Designing a minibinder against a DUF982 domain

The target was a DUF982 domain-containing protein from Hyphomicrobiales: MSSKVSGIFHRPVVVQPGRIDRDRVVVSAADAARVLAREWRGDSAKRQRAIAACLDVVSGRKPPRHARSAFIDAARDARILIE

The starting design was a helical minibinder of 84 residues: MSEEEESLEELAEMAKEAIRELAELVMEALKSLEKLIEEYFDDPEVKRELLKGIQEVKDEFAVLVIEEFEEINERIREEEEEEQ

Backbone model:
Amino acid sequence: MSSKVSGIFHRPVVVQPGRIDRDRVVVSAADAARVLAREWRGDSAKRQRAIAACLDVVSGRKPPRHARSAFIDAARDARILIE
Amino acid sequence: MSEEEESLEELAEMAKEAIRELAELVMEALKSLEKLIEEYFDDPEVKRELLKGIQEVKDEFAVLVIEEFEEINERIREEEEEEQ
């Protein structure tokens, strides 16, 4: 059986895309894509690359760490990453 | 593993590949529309607003494709549970 189930991150990523009193715990590539598309303020090349990376992972073409890394880059660029 | 389950997995993988190929065509068409907007509009505020709208469509389309993949994967998992 080919496993295509998991876009699950080996370690969650925490971001604060809205106001400071609301954290968002991101655990998968699909979760990351929804945050990037629907909860992000503004746009950037890193955001667009992160959405594309999430699609690559969920479609089974890339391992979950591909999207996690791209998501962290986008979140850091947008200054919403909680480290 | 039943023959029916393996056949369903093969169909699911074919469907995912077809969806990805269709998504690439849609994104290519949206990119072409972006080029037409850049060529045919002179007002930078109008161009910016139109290109922003297209980006929003591209973002939501990517999420829709992701959600369709999640649905396919869920269906496969449900069929595997029927073996038990």

The site was mostly helical. It combined a nonpolar patch (target Ala30, Ala33, Ile51, Cys54, Leu55 and Val58) with polar residues such as Gln48 and Ser59, and with arginines at 34, 38, 47 and 61. The binder's second helix supplied most of the contacts. All structures and outcomes described here are unverified predictions from a computational model, not measurements. Each design made substitutions in the parent sequence, meaning the best binder up to that point, and was compared with it.

The Glu80→Lys form of the binder was predicted to grip the target about as tightly as the starting design. Position 80 lay near the end of the second helix, and neither side chain made steady contact with the target, which probably explains why reversing the charge mattered so little. Glu80 stayed.

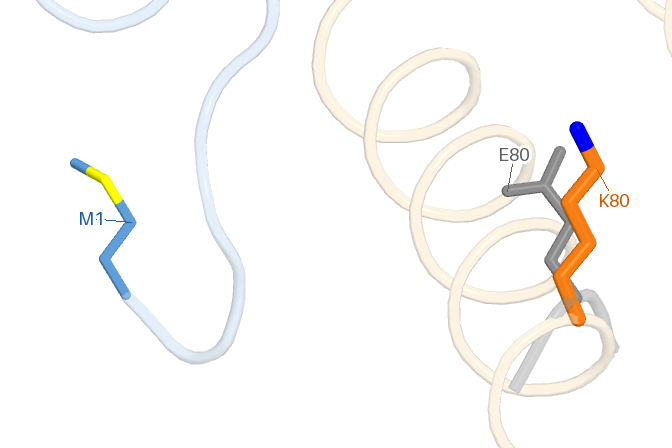
Glu80→Lys near target Met1, with the old side chain in gray, the new one in orange and the target in blue. The close-ups each come from a single predicted structure, whose polar contacts are dashed; some don't hold up in repeat predictions, and the text doesn't count them.

With Arg20→Tyr, the binder was modelled to bind more strongly than the parent sequence. On the first helix, Arg20 had rested against target Arg61, putting like charges close together. Tyrosine kept that contact without the charge, lay against target Leu55 and Ser59, and hydrogen-bonded to Asp56. Relief of repulsion and the broader packing of an aromatic ring probably both contributed. This design became the parent sequence.

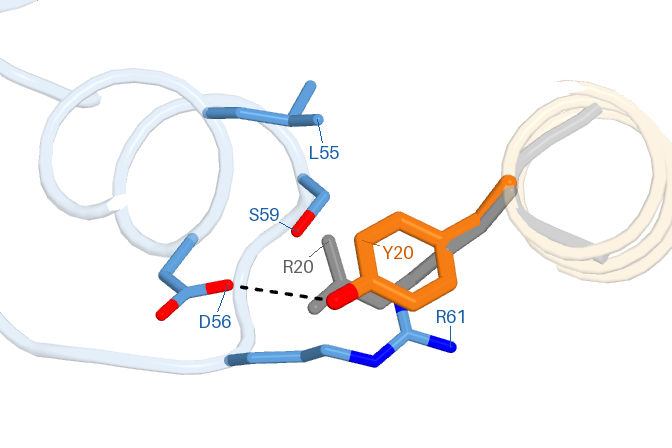
Arg20→Tyr with target Leu55, Asp56, Ser59 and Arg61.

Glu67→Asp in the binder was expected to leave affinity essentially intact. From the second helix, Glu67 formed salt bridges with target Arg34 and Arg38, while the shorter aspartate reached only Arg34. Keeping a negative charge beside these arginines was apparently enough. The parent sequence kept Glu67.

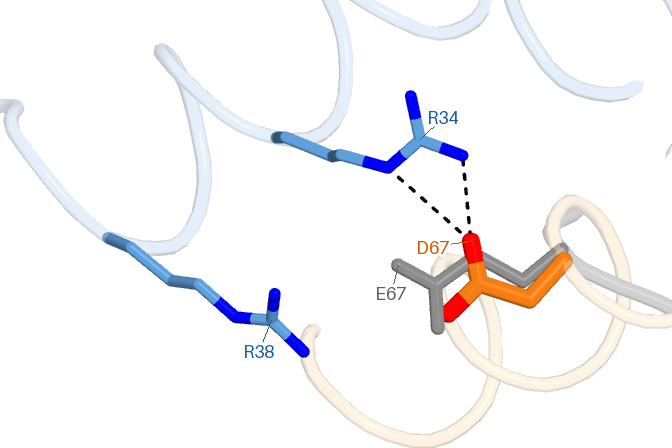
Glu67→Asp with target Arg34 and Arg38.

Predicted affinity after Glu70→Asp stood below that of the parent sequence. One helical turn beyond position 67, Glu70 lay against target Ala30 and formed a salt bridge with Arg34. Aspartate only grazed Ala30 and lost the bridge, and the hydrogen bond from binder Tyr20 to target Asp56 also disappeared. Here the charge seemed to need glutamate's extra methylene to reach its partner, and Glu70 was retained.

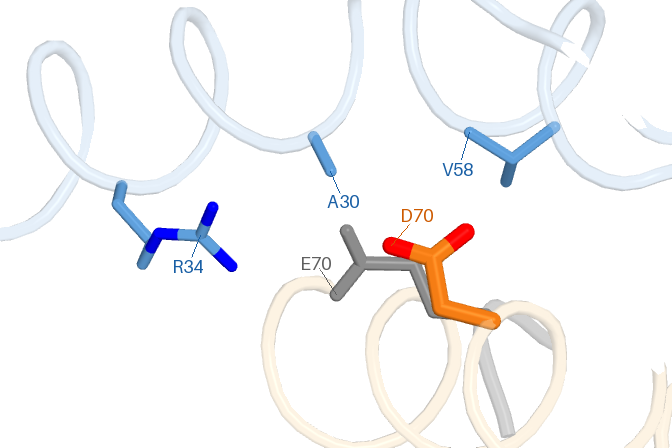
Glu70→Asp with target Ala30, Arg34 and Val58.

The Phe69→Met change seemed to do little to predicted binding. Phe69, on the second helix, covered target Leu55, Val58 and Ser59, and methionine covered the same residues. A flexible nonpolar chain could evidently stand in for the ring, but with no clear gain Phe69 stayed.

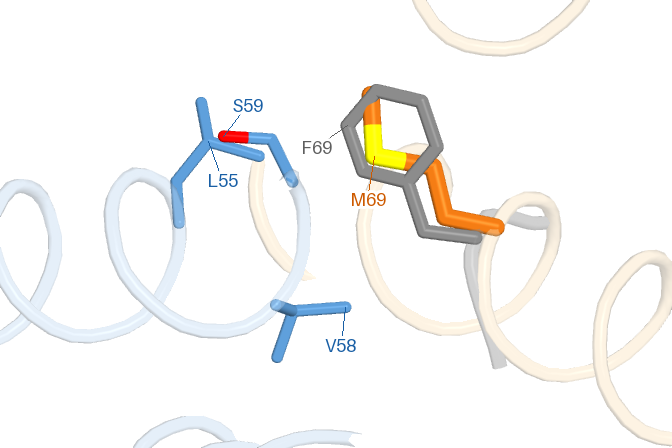
Phe69→Met with target Leu55, Val58 and Ser59.

The Phe69→Leu + Arg77→Asn form was predicted to hold the target about as tightly as the parent sequence. Leucine still met target Val58 and Ser59 but no longer Leu55. Farther along the helix, Arg77 had only brushed target Val5, whereas asparagine sat against Ser2. Leucine looked tolerable, although a small loss at one position could have masked a gain at the other. Neither substitution was kept.

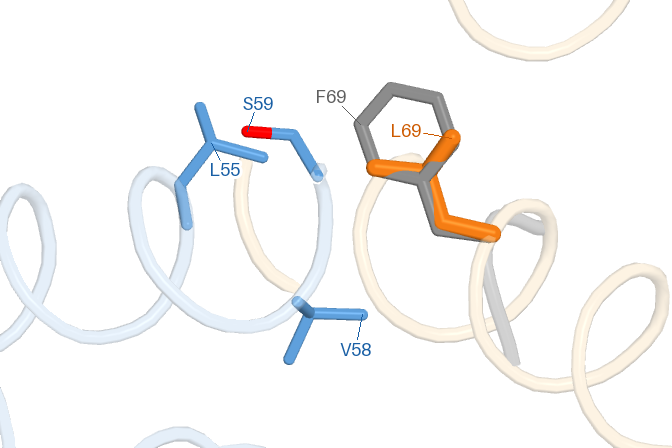
Phe69→Leu with target Leu55, Val58 and Ser59.

With Glu81→Ile, computed binding was about as strong as before. Neither residue at this position near the binder's C-terminus made lasting contact with the target, so the added nonpolar surface seemingly had nothing to bury itself against. Glu81 remained.

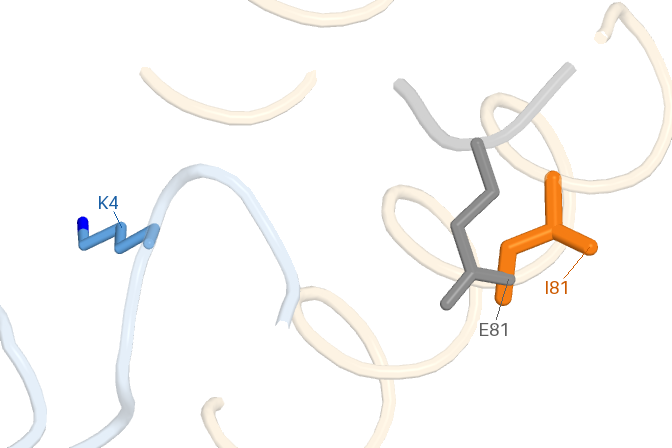
Glu81→Ile near target Lys4.

Asn73→Glu in the binder was expected to raise affinity. This part of the second helix faced the target's N-terminal segment. Asn73 had hydrogen-bonded to the backbone of target Lys4 in the starting design, but in the parent sequence it only skimmed Lys4, Ser6 and Val58. Glutamate made similarly faint contact with Ser2, Ser3, Lys4 and Ser6, and binder Tyr20 lost its hydrogen bond to target Asp56. These contacts did not explain the gain, though general attraction to a positively charged site may have helped. Glu73 entered the parent sequence.

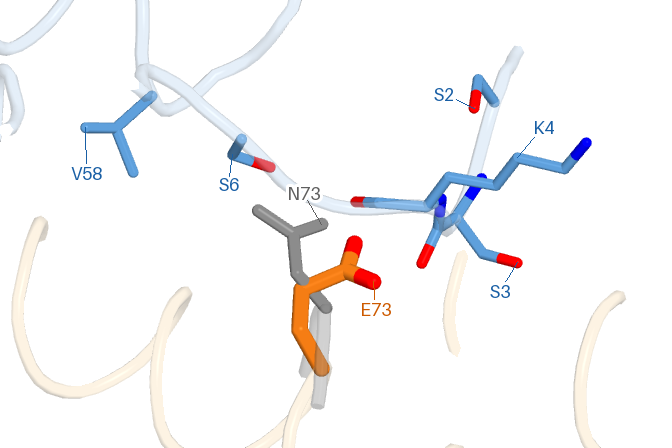
Asn73→Glu with target Ser2, Ser3, Lys4, Ser6 and Val58.

Modelled affinity after Glu73→Leu fell below that of the new parent sequence. Leucine replaced glutamate's light touches with firmer packing on target Lys4, and binder Glu9 gained a salt bridge to that lysine, so the contacts alone would have suggested an improvement. With glutamate outperforming both asparagine and leucine, negative charge may have mattered more here than close packing. Glu73 stayed.

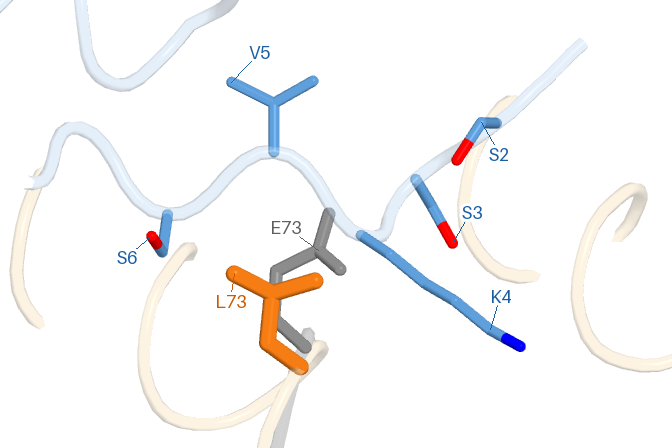
Glu73→Leu with target residues Ser2 through Ser6.

The Glu24→Gln + Ala62→Thr change seemed to help predicted binding. On the first helix, Glu24 had no steady partner, and glutamine just reached target Leu55. On the second, Ala62 had scarcely reached target Ile51 and Leu55, while the larger, branched threonine settled against both. Packing on Leu55 was also gained by binder Tyr20 and lost by binder Val65. Better filling of the nonpolar patch was a plausible reason, but neither substitution was tested alone, so the credit could not be divided. Both were carried forward.

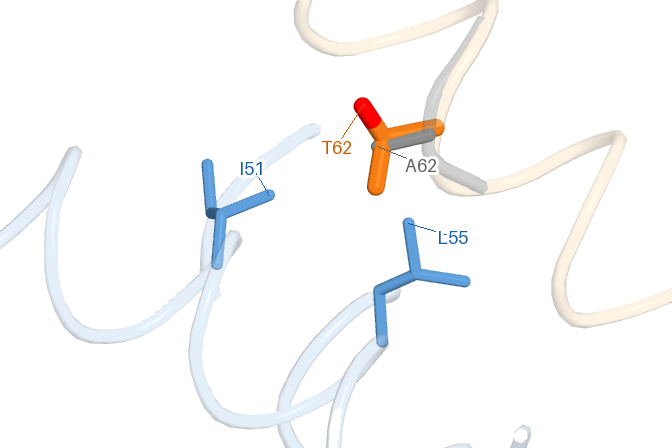
Ala62→Thr with target Ile51 and Leu55.

The Glu67→Met form was predicted to grip the target less tightly than the parent sequence. Methionine could lie along target Arg34, but it gave up glutamate's salt bridges to Arg34 and Arg38. Binder Val65 regained contact with target Leu55, evidently without making up the difference. Since aspartate had been tolerated, the missing charge was the likely cause, and Glu67 was kept.

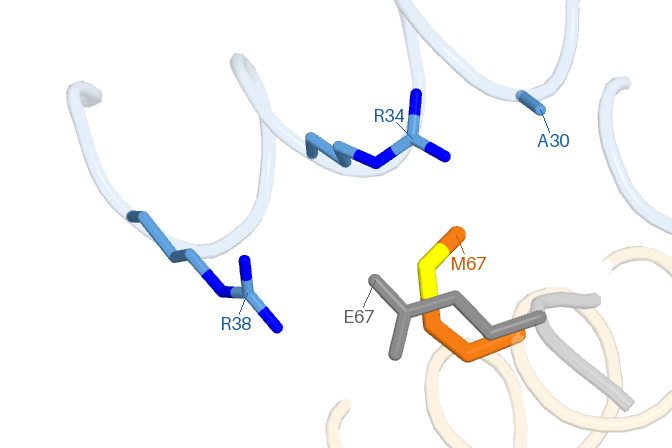
Glu67→Met with target Ala30, Arg34 and Arg38.

With Glu9→Leu, the binder was modelled to bind about as strongly as the parent sequence. Early in the first helix, neither side chain engaged the target consistently. The salt bridge Glu9 had made in the Leu73 design was absent from this parent, so there was little to lose. The substitution was not adopted.

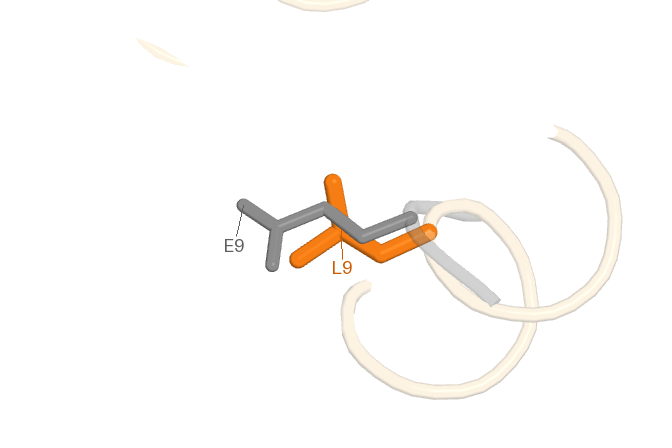
Glu9→Leu, with no target residue close enough to be drawn.

Lys16→Gln in the binder was expected to leave affinity about where it was. This first-helix position had no steady contact with the target before or after, and removing a positive charge at that distance appeared to matter little. Lys16 stayed.

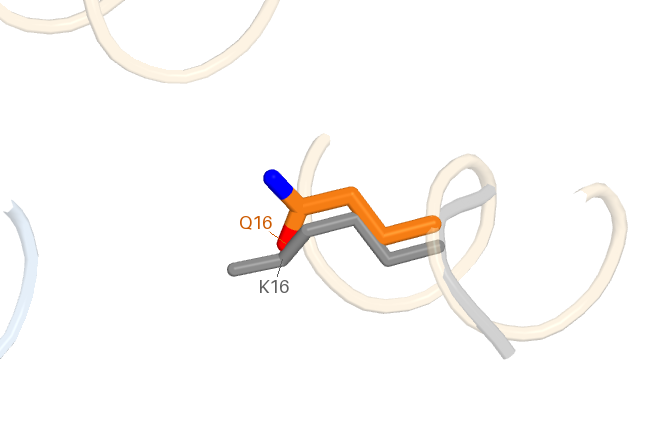
Lys16→Gln, with no target residue near enough to show.

Predicted affinity after Glu67→Phe was lower than that of the parent sequence. The ring lay against target Arg34 and Arg38 but could not form salt bridges with them. Other contacts moved too: binder Glu60 lost its bridge to target Arg38, binder Gln55 lost its hydrogen bond to target Gln48, and binder Asp59 came close to the like-charged target Asp43. Binder Val63 traded target Ala33 for Ala37, and Val65 picked up target Leu55. As with methionine, packing against the arginines seemed a poor substitute for pairing with their charge. Glu67 was retained.

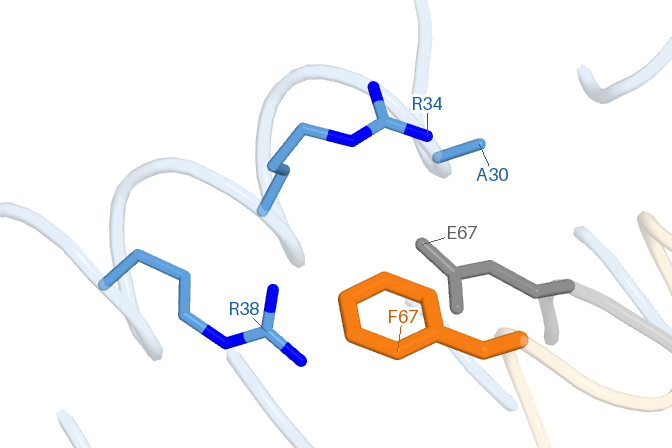
Glu67→Phe with target Ala30, Arg34 and Arg38.

The Phe69→Gly change seemed to hurt predicted binding badly. Glycine lost the ring's contacts with target Val58 and Ser59, and the binder shifted on the target. Binder Tyr20 left target Leu55 and Arg61 for Val58, and binder Gln55 no longer rested on target Gln48. New contacts, including a hydrogen bond from binder Gln24 to target Arg61, did not compensate. Given that methionine and leucine had been tolerated, the position probably needed nonpolar bulk, and glycine may also have loosened the helix. Phe69 stayed.

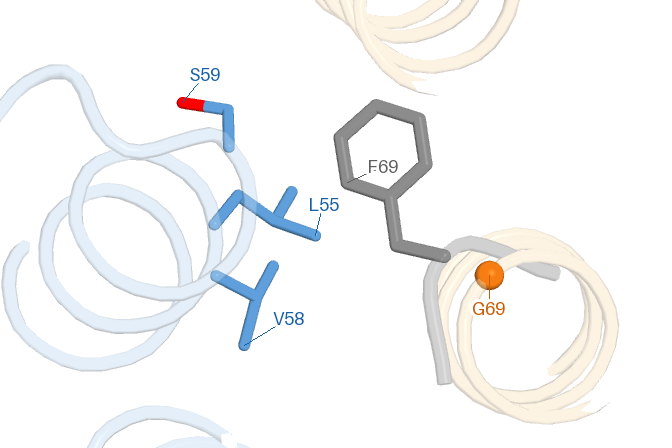
Phe69→Gly with target Leu55, Val58 and Ser59.

The Gln55→Tyr form of the binder was predicted to grip the target far less tightly. From the second helix, Gln55 both lay against target Gln48 and hydrogen-bonded to it, whereas tyrosine found no stable contact. Glutamine's flexible amide apparently suited this polar partner in a way the large, rigid ring could not. Gln55 was kept.

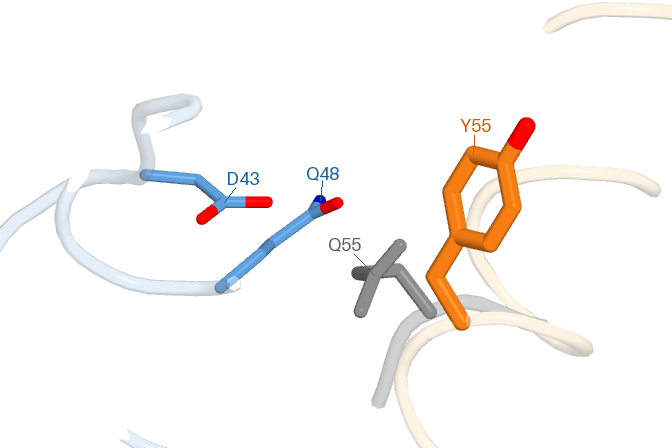
Gln55→Tyr with target Asp43 and Gln48.

With Arg77→Lys, computed binding was about level with the parent sequence. Arginine had only brushed target Val5, and lysine kept the charge while making no steady contact. So marginal a touch was probably worth little. Arg77 remained.

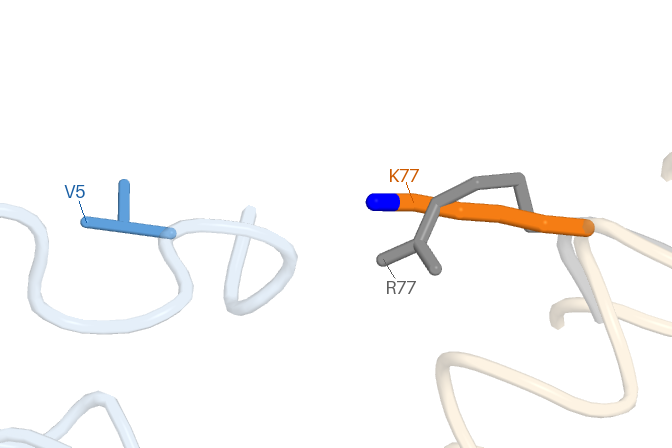
Arg77→Lys near target Val5.

Tyr20→Thr in the binder was expected to lower affinity. Tyrosine spanned target Leu55, Ser59 and Arg61, while the short threonine only grazed the latter pair. Threonine also avoided the repulsion of the original arginine, so tyrosine's advantage appeared to come at least partly from its size and reach. Tyr20 stayed.

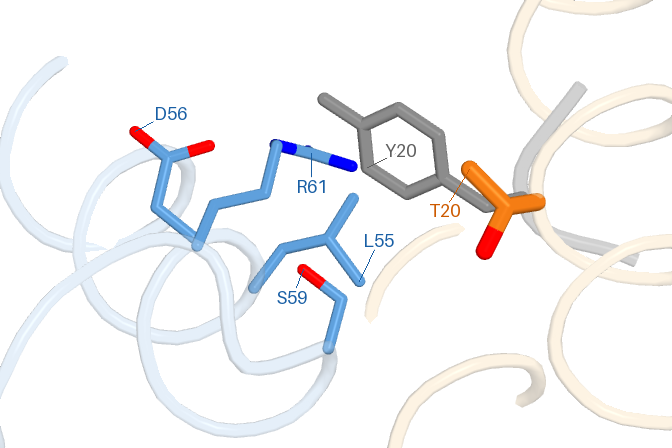
Tyr20→Thr with target Leu55, Asp56, Ser59 and Arg61.

The best design overall carried Arg20→Tyr + Glu24→Gln + Ala62→Thr + Asn73→Glu. It was predicted to bind far better than the starting design, with a confidently modelled interface.

Its sequence was: MSEEEESLEELAEMAKEAIYELAQLVMEALKSLEKLIEEYFDDPEVKRELLKGIQEVKDEFTVLVIEEFEEIEERIREEEEEEQ

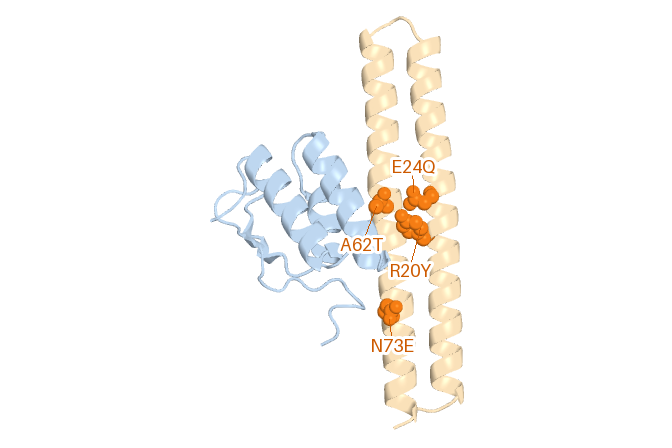
The final complex, with the target in pale blue, the binder in pale orange and the side chains that differ from the start as orange spheres.

The predictions favored a binder that covered the target's nonpolar patch and met its arginines with acids. In the middle, binder Ile66 lay on target Ala30, Cys54, Leu55 and Val58, and binder Val63 on Ala33, though neither was varied. Position 69 called for a substantial nonpolar side chain, with phenylalanine and methionine comparable and leucine apparently acceptable. Position 20 did best with tyrosine, large and uncharged beside target Arg61. Thr62 on target Ile51 and Leu55 was favored together with Gln24.

Around that core, the predictions favored glutamine at binder position 55 opposite target Gln48, either acid at 67, and the longer glutamate at 70 to reach target Arg34. Glutamate was also preferred at 73, where it ended up against target Val5, for less clear reasons. Binder Asp59 and Glu60, both untested, paired with target Arg47 and Arg38. The choices to avoid were glycine at 69, tyrosine at 55, aspartate at 70, arginine or threonine at 20, and nonpolar replacements for the acids at 67 and 73. The substitutions tried at 9, 16, 77, 80 and 81, on the fringe of the interface or beyond it, made little predicted difference.